The target is a DUF3862 domain-containing protein from Lacticaseibacillus pantheris: MKTDRKNDITLDAYNKITTSTSYDDVNKQLGEPNSINESVFSGTTTLIAVYMNKDMTQFATITFTNNAVSSKTETNLK

The starting antibody Fv, with heavy (HC) and light (LC) chains each numbered sequentially: VH: EVQLVQSGAEVKKPGASVKVSCKASGFTFTSGRIHWVRQRPGQGLEWIGWIYPGDGDTMFDPKFQGKARITVDASISTAYLELSRLRSDDTAVYYCSRFILDYWGQGTLVTVSS VL: AVVMTQTPLSLPVTLGQPASISCKSSQSLRANEGIVNLNWFQQRPGQSPKRLIYLTYIRDSGVPDRFSGSGSGTDFTLKISRVEAEDLGVYYCWQGMYKPPTFGQGTKLEIK

Folding the sequences together gives this model.
């Protein structure tokens, strides 16, 4: 279910997310994402999860390839 | 399953006030932001303001300051837009939407005519 | 307030051909490196707006992959790789990086 987050994430928490961390483990660290987009192409699952603060200018986008962090970006996290 | 259901059309005279409702279901109302958006006949979308139901924080586009009020009744998961001192150019469809505008109500036509 | 300027205001297209809609902001939307809160909406005649793209490039669930978003700084683009008849309507951008958040004025997609 996609909603605004109850708890804001920090730049420090974002920085601790490493390549290959699972989706569930990221969510244990950051809480539930506000949205996800999942696609499967040639047996590869790509999931994009967005973690957005109450201030909607502050968010992280984390991409998972086959359930493992493959890339991450952040905007305005403190 | 997320739904935003708005109150029915209104016809008002200049100088009157109107209160439009937006009843939410399918998500935790107090954790999501509700926006109000105006669309005058044949024109584009105009953002009016938002409320964060969890703490009552609001923000408005300056051109709606003093014209619009946004409130909530969390016990019935409902947001309200109140417009005061109506003029004919307030005639529009008014939409509610949540979060970063991912779900929209069906719109409420408010007609202001003498 | 940040002004979002869409071009063109009217876009006649031939079915099956690509279309591109521009949205330019009066100030850079970037606060640091990263993706910005810039979003695209479709409004079909007589309907409520529907979000297509959020956070610059992410397609909403159920949006066909012929739609894509891109851009940074002041320049953002919505592309439709092959226009279909159901794409008729008005397209809006909306920025959530500066207060107040603001819509572009809209681009009407018309089938030739």
């Amino acid at each position: 279910m996609k909603t605004d987050r109850k708890n804001d994430i920090t730049l420090d928490a974002y920085n601790k997310i490493t390549t290959s961390t699972s989706y569930d483990d990221v969510n244990k660290q950051l809480g539930e994402p506000n949205s996800i987009n999942e696609s499967v192409f040639s047996g590869t699952t790509t999931l994009i999860a967005v973690y957005m603060n109450k201030d909607m200018t502050q968010f992280a986008t984390i991409t998972f390839t086959n359930n493992a962090v493959s890339s991450k970006t952040e905007t305005n996290l403190k | 399953e997320v739904q935003l259901v708005q109150s029915g059309a209104e016809v008002k005279k200049p100088g009157a006030s109107v209160k439009v409702s937006c009843k939410a279901s399918g998500f935790t109302f107090t954790s999501g932001r509700i926006h109000w958006v105006r669309q005058r006949p044949g024109q584009g979308l105009e953002w009016i303001g938002w409320i964060y139901p969890g703490d009552g924080d609001t923000m408005f586009d300056p051109k709606f300051q003093g014209k619009a009020r946004i409130t909530v009744d969390a016990s019935i998961s409902t947001a309200y837009l109140e417009l005061s001192r109506l003029r004919s150019d307030d005639t529009a469809v008014y939409y509610c939407s949540r979060f970063i505008l991912d779900y929209w109500g069906q719109g409420t036509l408010v007609t202001v005519s003498s | 307030a940040v002004v979002m300027t869409q071009t063109p205001l009217s876009l006649p297209v031939t079915l099956g051909q690509p279309a591109s809609i521009s949205c330019k902001s009066s100030q850079s939307l970037r606060a640091n490196e990263g993706i910005v809160n810039l979003n695209w909406f479709q409004q079909r005649p007589g309907q409520s707006p529907k979000r297509l793209i959020y956070l610059t490039y992410i397609r909403d669930s159920g949006v066909p992959d012929r739609f894509s978003g891109s851009g940074s700084g002041t320049d953002f683009t919505l592309k439709i790789s092959r226009v279909e008849a159901e794409d008729l309507g008005v397209y809006y951008c909306w920025q959530g990086m500066y207060k107040p958040p603001t819509f572009g004025q809209g681009t009407k997609l018309e089938i030739k």

Every structure and effect described here is a computer prediction about the interface, not a measurement.

Could LC Arg30 to Gln and LC Ile35 to Pro cost the binder some of its grip? No, the predicted grip tightens. LC position 30 makes no lasting contact either way. The proline keeps the backbone hydrogen bond to target Thr75 and lays its ring against target Phe59 and Thr73, while HC Trp50 now meets target Met56. That packing plausibly helps, though neither mutation is tested alone. This mutant becomes the parent.

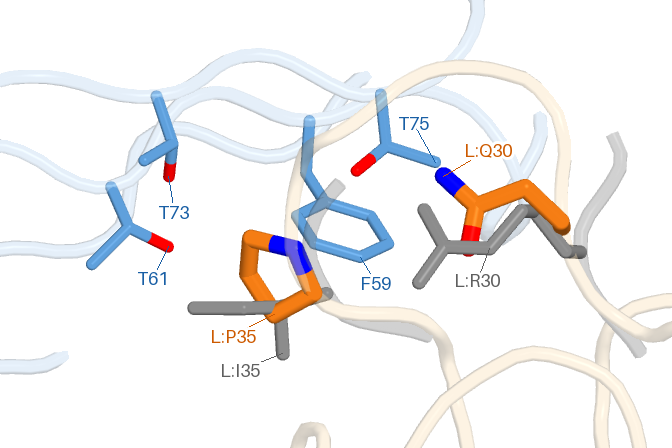
LC Ile35 to Pro and LC Arg30 to Gln with target Phe59, Thr61, Thr73 and Thr75; old side chains are gray, new ones orange and target residues blue. These views use one predicted model apiece and draw its polar contacts as dashes; the text goes by what most predictions agree on, which may be fewer bonds.

Do LC Gly34 to Arg and LC Asn37 to Gln make the association less stable? Yes, the modelled association is far less stable. In the parent, the glycine grazes target Glu74 and Thr75, and the asparagine hydrogen-bonds to the backbone of target Met56. Longer side chains may not fit, but the mutant cannot be placed reliably enough to tell. We keep the parent.

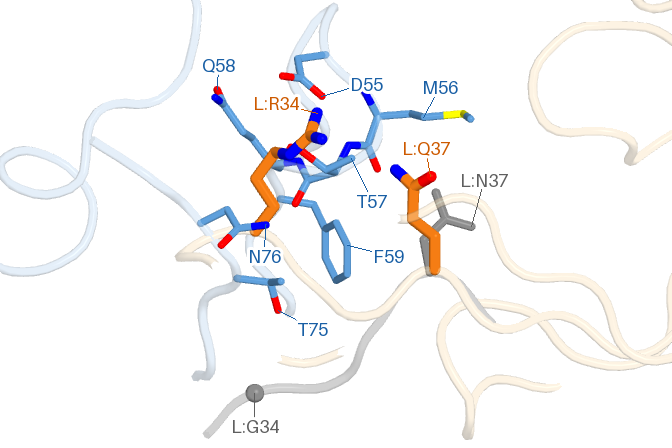
LC Gly34 to Arg and LC Asn37 to Gln, laid onto the parent's pose, with target Asp55 through Phe59, Thr75 and Asn76.

Quickly, do HC Gly54 to Ala and LC Leu55 to Phe improve binding? No, predicted binding is much worse. The alanine trades a faint touch on target Thr3 for packing against target Arg5. The phenylalanine meets target Val50, Met52 and Phe59 as leucine does, but hydrogen bonds from LC Asn37 to target Met56 and LC Tyr54 to target Ser35 disappear. Perhaps the bulkier ring displaces its neighbors.

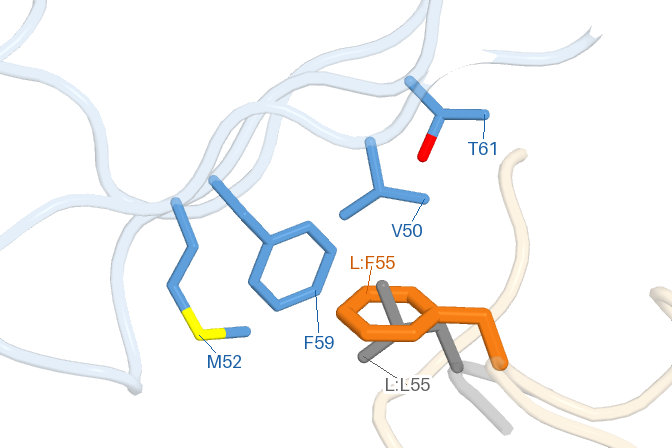
LC Leu55 to Phe with target Val50, Met52, Phe59 and Thr61.

Which way do HC Arg33 to Tyr and HC Asp55 to Ser shift affinity? Neither way; predicted affinity is about unchanged. The tyrosine keeps the hydrogen bond to the backbone of target Lys54 and packs against that residue and target Met56. The serine gives up a salt bridge to the same lysine, and LC Trp94 and LC Pro101 leave target Met56. Gains and losses may cancel, and the parent stays.

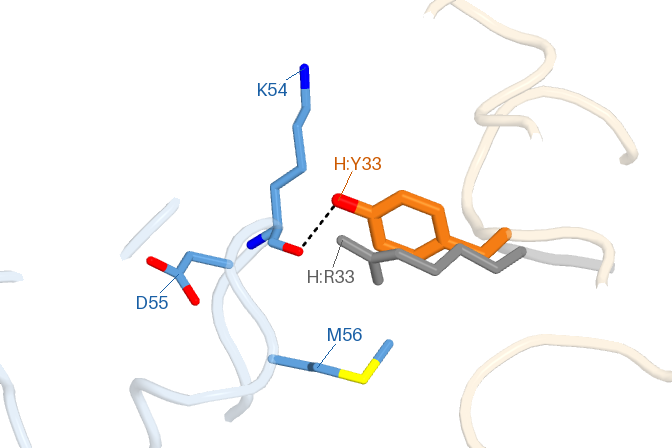
HC Arg33 to Tyr with target Lys54, Asp55 and Met56.

Do LC Leu55 to Phe and LC Tyr57 to His cost us anything? Yes, a great deal of predicted binding is lost. The histidine drops the tyrosine's light contact with target Thr61 and Thr73. The phenylalanine again keeps leucine's hydrophobic partners, and again the bonds from LC Asn37 to target Met56 and LC Tyr54 to target Ser35 vanish. The repetition casts suspicion on the shared phenylalanine.

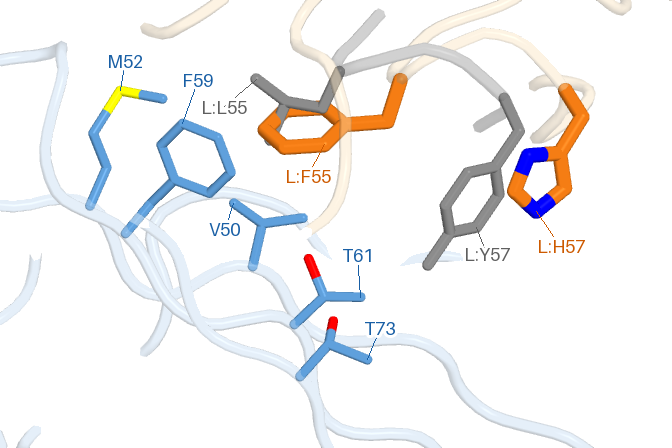
LC Leu55 to Phe and LC Tyr57 to His with target Val50, Met52, Phe59, Thr61 and Thr73.

Could LC Asn32 to Lys and LC Met97 to Gln weaken the grip? Yes, the computed grip loosens sharply. The asparagine skims target Glu74 through Asn76, whereas the lysine finds no stable partner. The methionine rests against target Thr57, which the more polar glutamine only brushes. Lost packing may contribute, but these small changes hardly explain so large a drop.

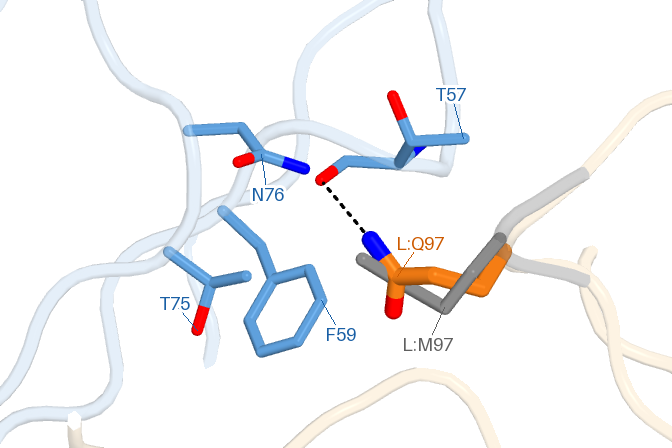
LC Met97 to Gln with target Thr57, Phe59, Thr75 and Asn76.

Do HC Gly54 to Asp and LC Leu55 to Tyr destabilize the association? Yes, it is predicted to be much less stable, and no trustworthy arrangement of the complex emerges. The parent's glycine lies near target Thr3, and its leucine covers target Val50, Met52 and Phe59. An aromatic ring may again be too large there, though the added charge could also matter.

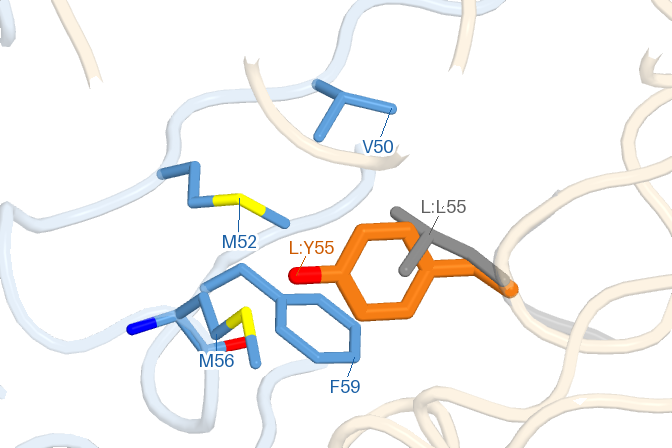
LC Leu55 to Tyr, laid onto the parent's pose, with target Val50, Met52, Met56 and Phe59.

Does HC Ile100 to Val make the antibody bind better? No, it is predicted to bind far worse. This CDR-H3 isoleucine spans target Met52 and Met56, while valine, one carbon smaller, reaches only the first. Other packing goes too, including HC Trp50 on target Met56 and LC Leu55 on target Met52. A new salt bridge from LC Lys99 to target Asp55 apparently cannot make up for the looser hydrophobic cluster.

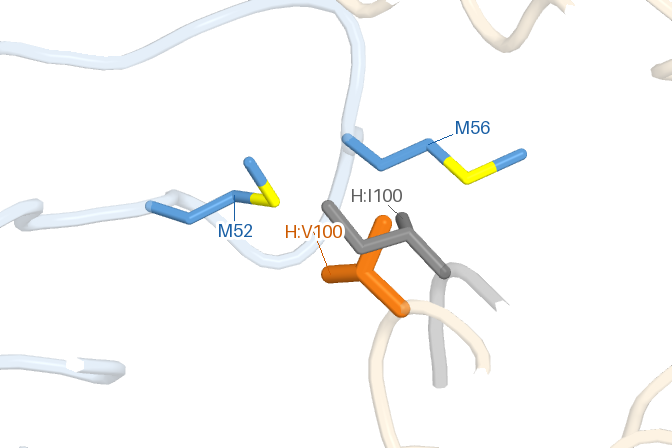
HC Ile100 to Val with target Met52 and Met56.

In which direction does LC Ala31 to Gln move affinity? In neither; we expect about the same affinity. The alanine just reaches target Asn76, and the glutamine hydrogen-bonds to it. Such a bond may do little more than replace one with water. The mutation is not kept.

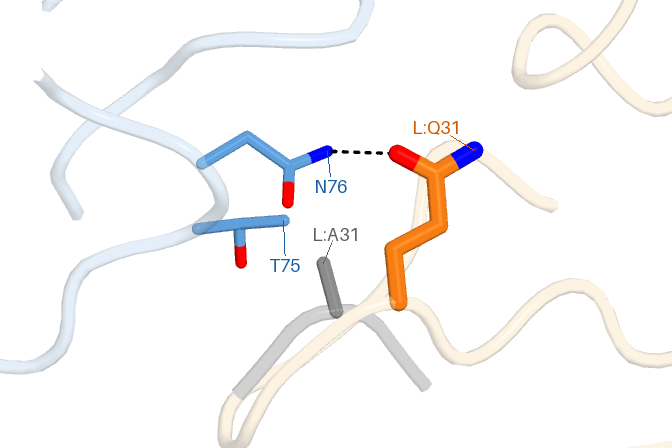
LC Ala31 to Gln with target Thr75 and Asn76.

Is there a price for HC Ser31 to His and LC Tyr54 to Asp? Yes, a large one in predicted binding. The antibody sits differently: where the serine skirts target Thr3 and Asp4, the histidine lies against target Tyr23, Glu38 and Leu47, hydrogen-bonding to the glutamate. The aspartate keeps the framework tyrosine's bond to target Ser35, but loses its packing there and its bond to target Asn37. Either mutation could drive the shift.

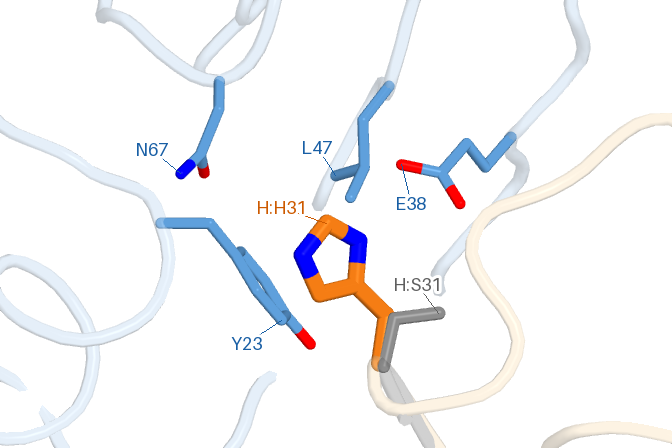
HC Ser31 to His, with the parent laid onto the mutant's pose, beside target Tyr23, Glu38, Leu47 and Asn67.

Could LC Pro35 to Met and LC Asp60 to Gln cost some grip? Yes, the modelled grip loosens greatly. LC position 60 only grazes target Asn37 in either form. The methionine keeps the backbone bond to target Thr75 but abandons target Phe59 and Thr73 for Thr61, and hydrogen bonds to target Met56 and Ser35 are lost elsewhere. Proline's compact, rigid ring may seat CDR-L1 better.

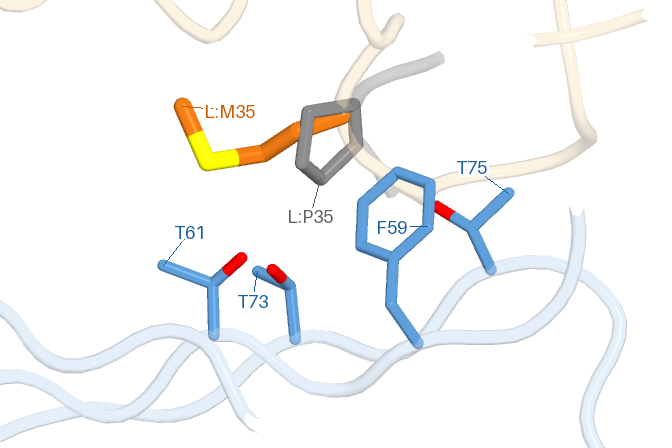
LC Pro35 to Met with target Phe59, Thr61, Thr73 and Thr75.

Do HC Ile100 to Leu, LC Arg59 to Ile and LC Ser61 to Phe make the complex less stable? Yes, its predicted stability falls. Both LC positions keep their contacts with target Asn37, a backbone bond and a faint touch respectively. The leucine, like valine before it, reaches target Met52 but misses Met56. Since leucine and isoleucine are the same size, shape may matter here too.

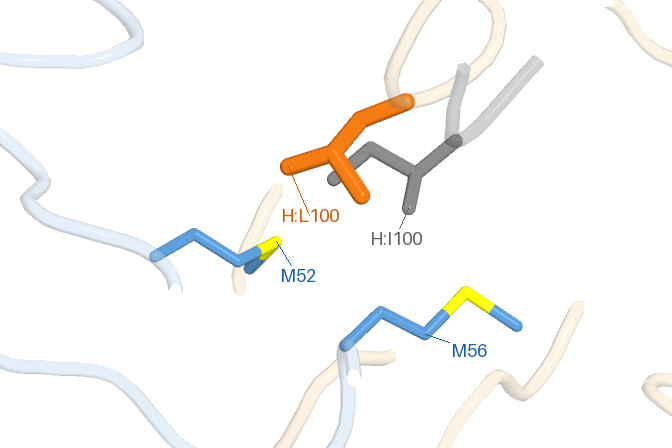
HC Ile100 to Leu with target Met52 and Met56.

Do HC Arg33 to Asn, LC Glu33 to Lys and LC Gly96 to Ala give better binding? Yes, predicted binding goes up. The asparagine preserves the bond to the backbone of target Lys54. The lysine, replacing a glutamate with no steady partner, forms a salt bridge with target Glu74 and a backbone bond to target Thr75. The alanine's methyl group turns a faint touch on target Met56 into packing. CDR-H1 also gains bonds to target Glu32 and Asn34, though some contacts elsewhere lapse. Matching charge and filling space both plausibly help, and all three mutations enter the new parent.

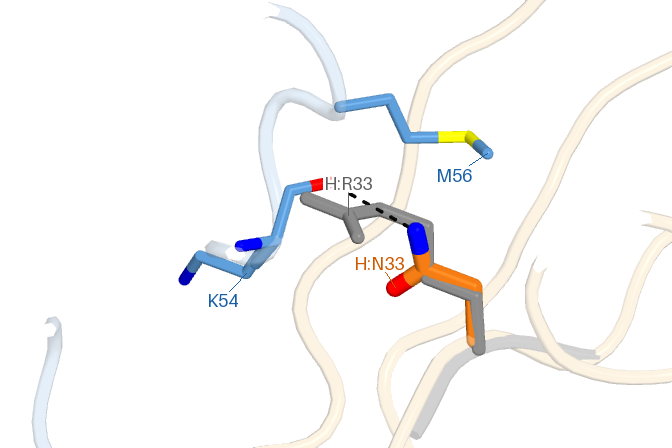
HC Arg33 to Asn, with the parent laid onto the mutant's pose, beside target Lys54 and Met56.

Where does HC Gly32 to Asn send affinity? Upward; it is predicted to rise. The glycine scarcely reaches target Asn34, whereas the asparagine hydrogen-bonds to it. HC Arg98 now bonds to that residue's backbone, and HC Phe99 spreads onto target Ser35 and Val50, while a few contacts, including HC Ser31 to target Glu32, fade. An amide can both donate and accept hydrogen bonds, which may suit this polar strand. This mutant is our parent now.

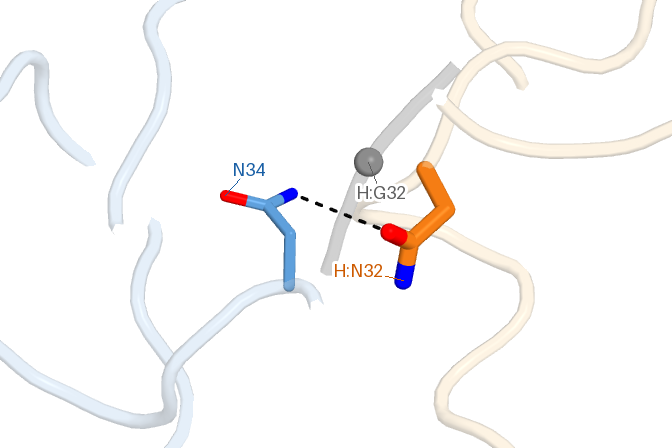
HC Gly32 to Asn with target Asn34.

Do we give anything up with HC Phe99 to Arg and LC Asn32 to Ser? Yes, computed binding declines. The arginine gains a salt bridge to target Glu32 and a bond to the backbone of target Asn34, but lacks the ring's packing on target Ser35, Val50 and Met52. The serine loses the parent's bonds to target Asn76, and CDR-H1 loses bonds to target Glu32 and Asn34. The new charge pair seems a poor exchange.

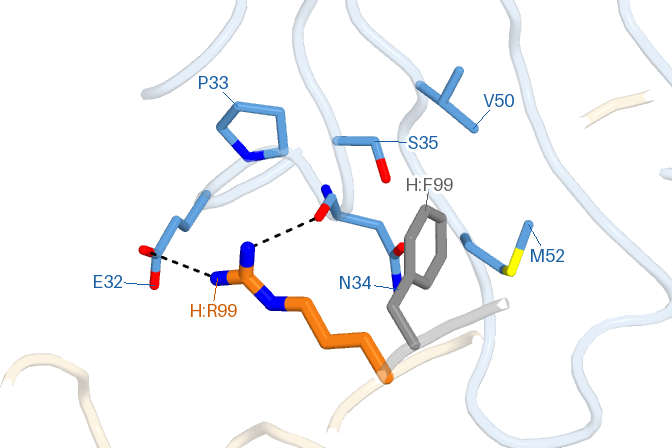
HC Phe99 to Arg with target Glu32 through Ser35, Val50 and Met52.

Could LC Arg59 to Leu loosen the grip? No, the predicted grip stays about as before. The backbone bond to target Asn37 dwindles to a light touch, while LC Ser61 gains a bond to the backbone of target Glu38, perhaps compensating. We stay with the parent.

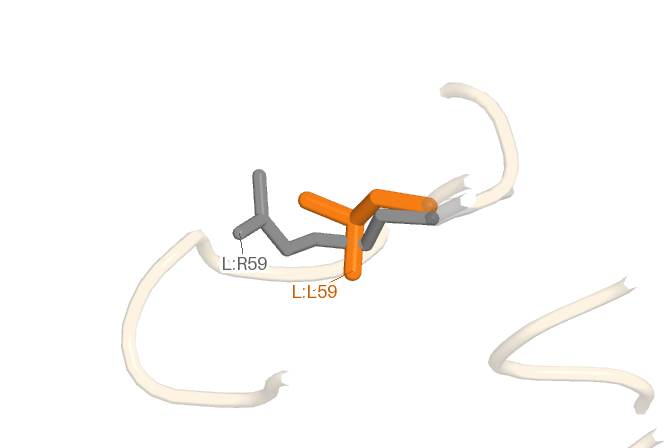
LC Arg59 to Leu, with no target residue close enough to be drawn.

Do HC Ser31 to Gly and LC Asn32 to Asp make the association less stable? No, modelled stability is about the same. The glycine keeps the backbone bond to target Asn34, which needs no side chain. The aspartate loses the bonds to target Asn76, and backbone bonds to target Thr75 and Asn37 lapse elsewhere. New contacts from LC Tyr54 to target Asn37 and LC Ser61 to target Glu38 may offset this. Neither mutation is kept.

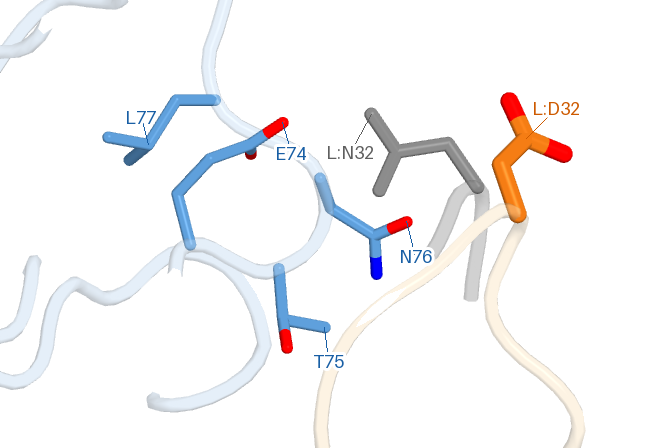
LC Asn32 to Asp with target Glu74, Thr75, Asn76 and Leu77.

The best design overall carries HC Gly32 to Asn and Arg33 to Asn, with LC Arg30 to Gln, Glu33 to Lys, Ile35 to Pro and Gly96 to Ala. It is predicted to bind far better than the starting antibody, and its interface is modelled with confidence.

Its sequence is: VH: EVQLVQSGAEVKKPGASVKVSCKASGFTFTSNNIHWVRQRPGQGLEWIGWIYPGDGDTMFDPKFQGKARITVDASISTAYLELSRLRSDDTAVYYCSRFILDYWGQGTLVTVSS VL: AVVMTQTPLSLPVTLGQPASISCKSSQSLQANKGPVNLNWFQQRPGQSPKRLIYLTYIRDSGVPDRFSGSGSGTDFTLKISRVEAEDLGVYYCWQAMYKPPTFGQGTKLEIK

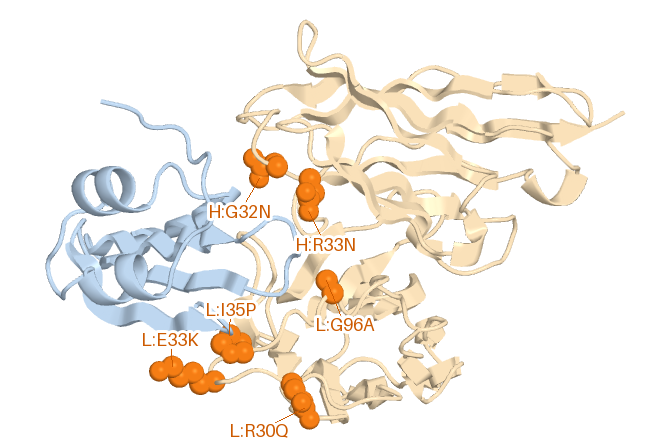
The whole final complex, with the target pale blue, the binder pale orange and side chains that differ from the start as orange spheres.

So what does this target want? The predictions favor closely fitted hydrophobic side chains over target Val50, Met52, Met56 and Phe59: isoleucine at HC 100, phenylalanine at HC 99, leucine at LC 55, and tryptophan and alanine at LC 94 and 96. Of these, only the isoleucine is tested on its own.

Around that patch, they favor complementary polar groups. Asparagine at HC 32, facing target Asn34, is the one gain traced to a single mutation. Lysine at LC 33 opposite target Glu74 and proline at LC 35 beside target Thr75 each arrive with other mutations. Target Lys54 is held by HC Asn33, Asp55 and Asp57, with some room for substitution.

The predictions disfavor valine at HC 100 and, less certainly because other mutations accompany them, leucine there, aromatic rings at LC 55, methionine at LC 35, and charged replacements for HC Phe99 or LC Tyr54. An extra hydrogen bond or salt bridge does not guarantee better predicted binding; the favored designs add such contacts while keeping the hydrophobic patch covered.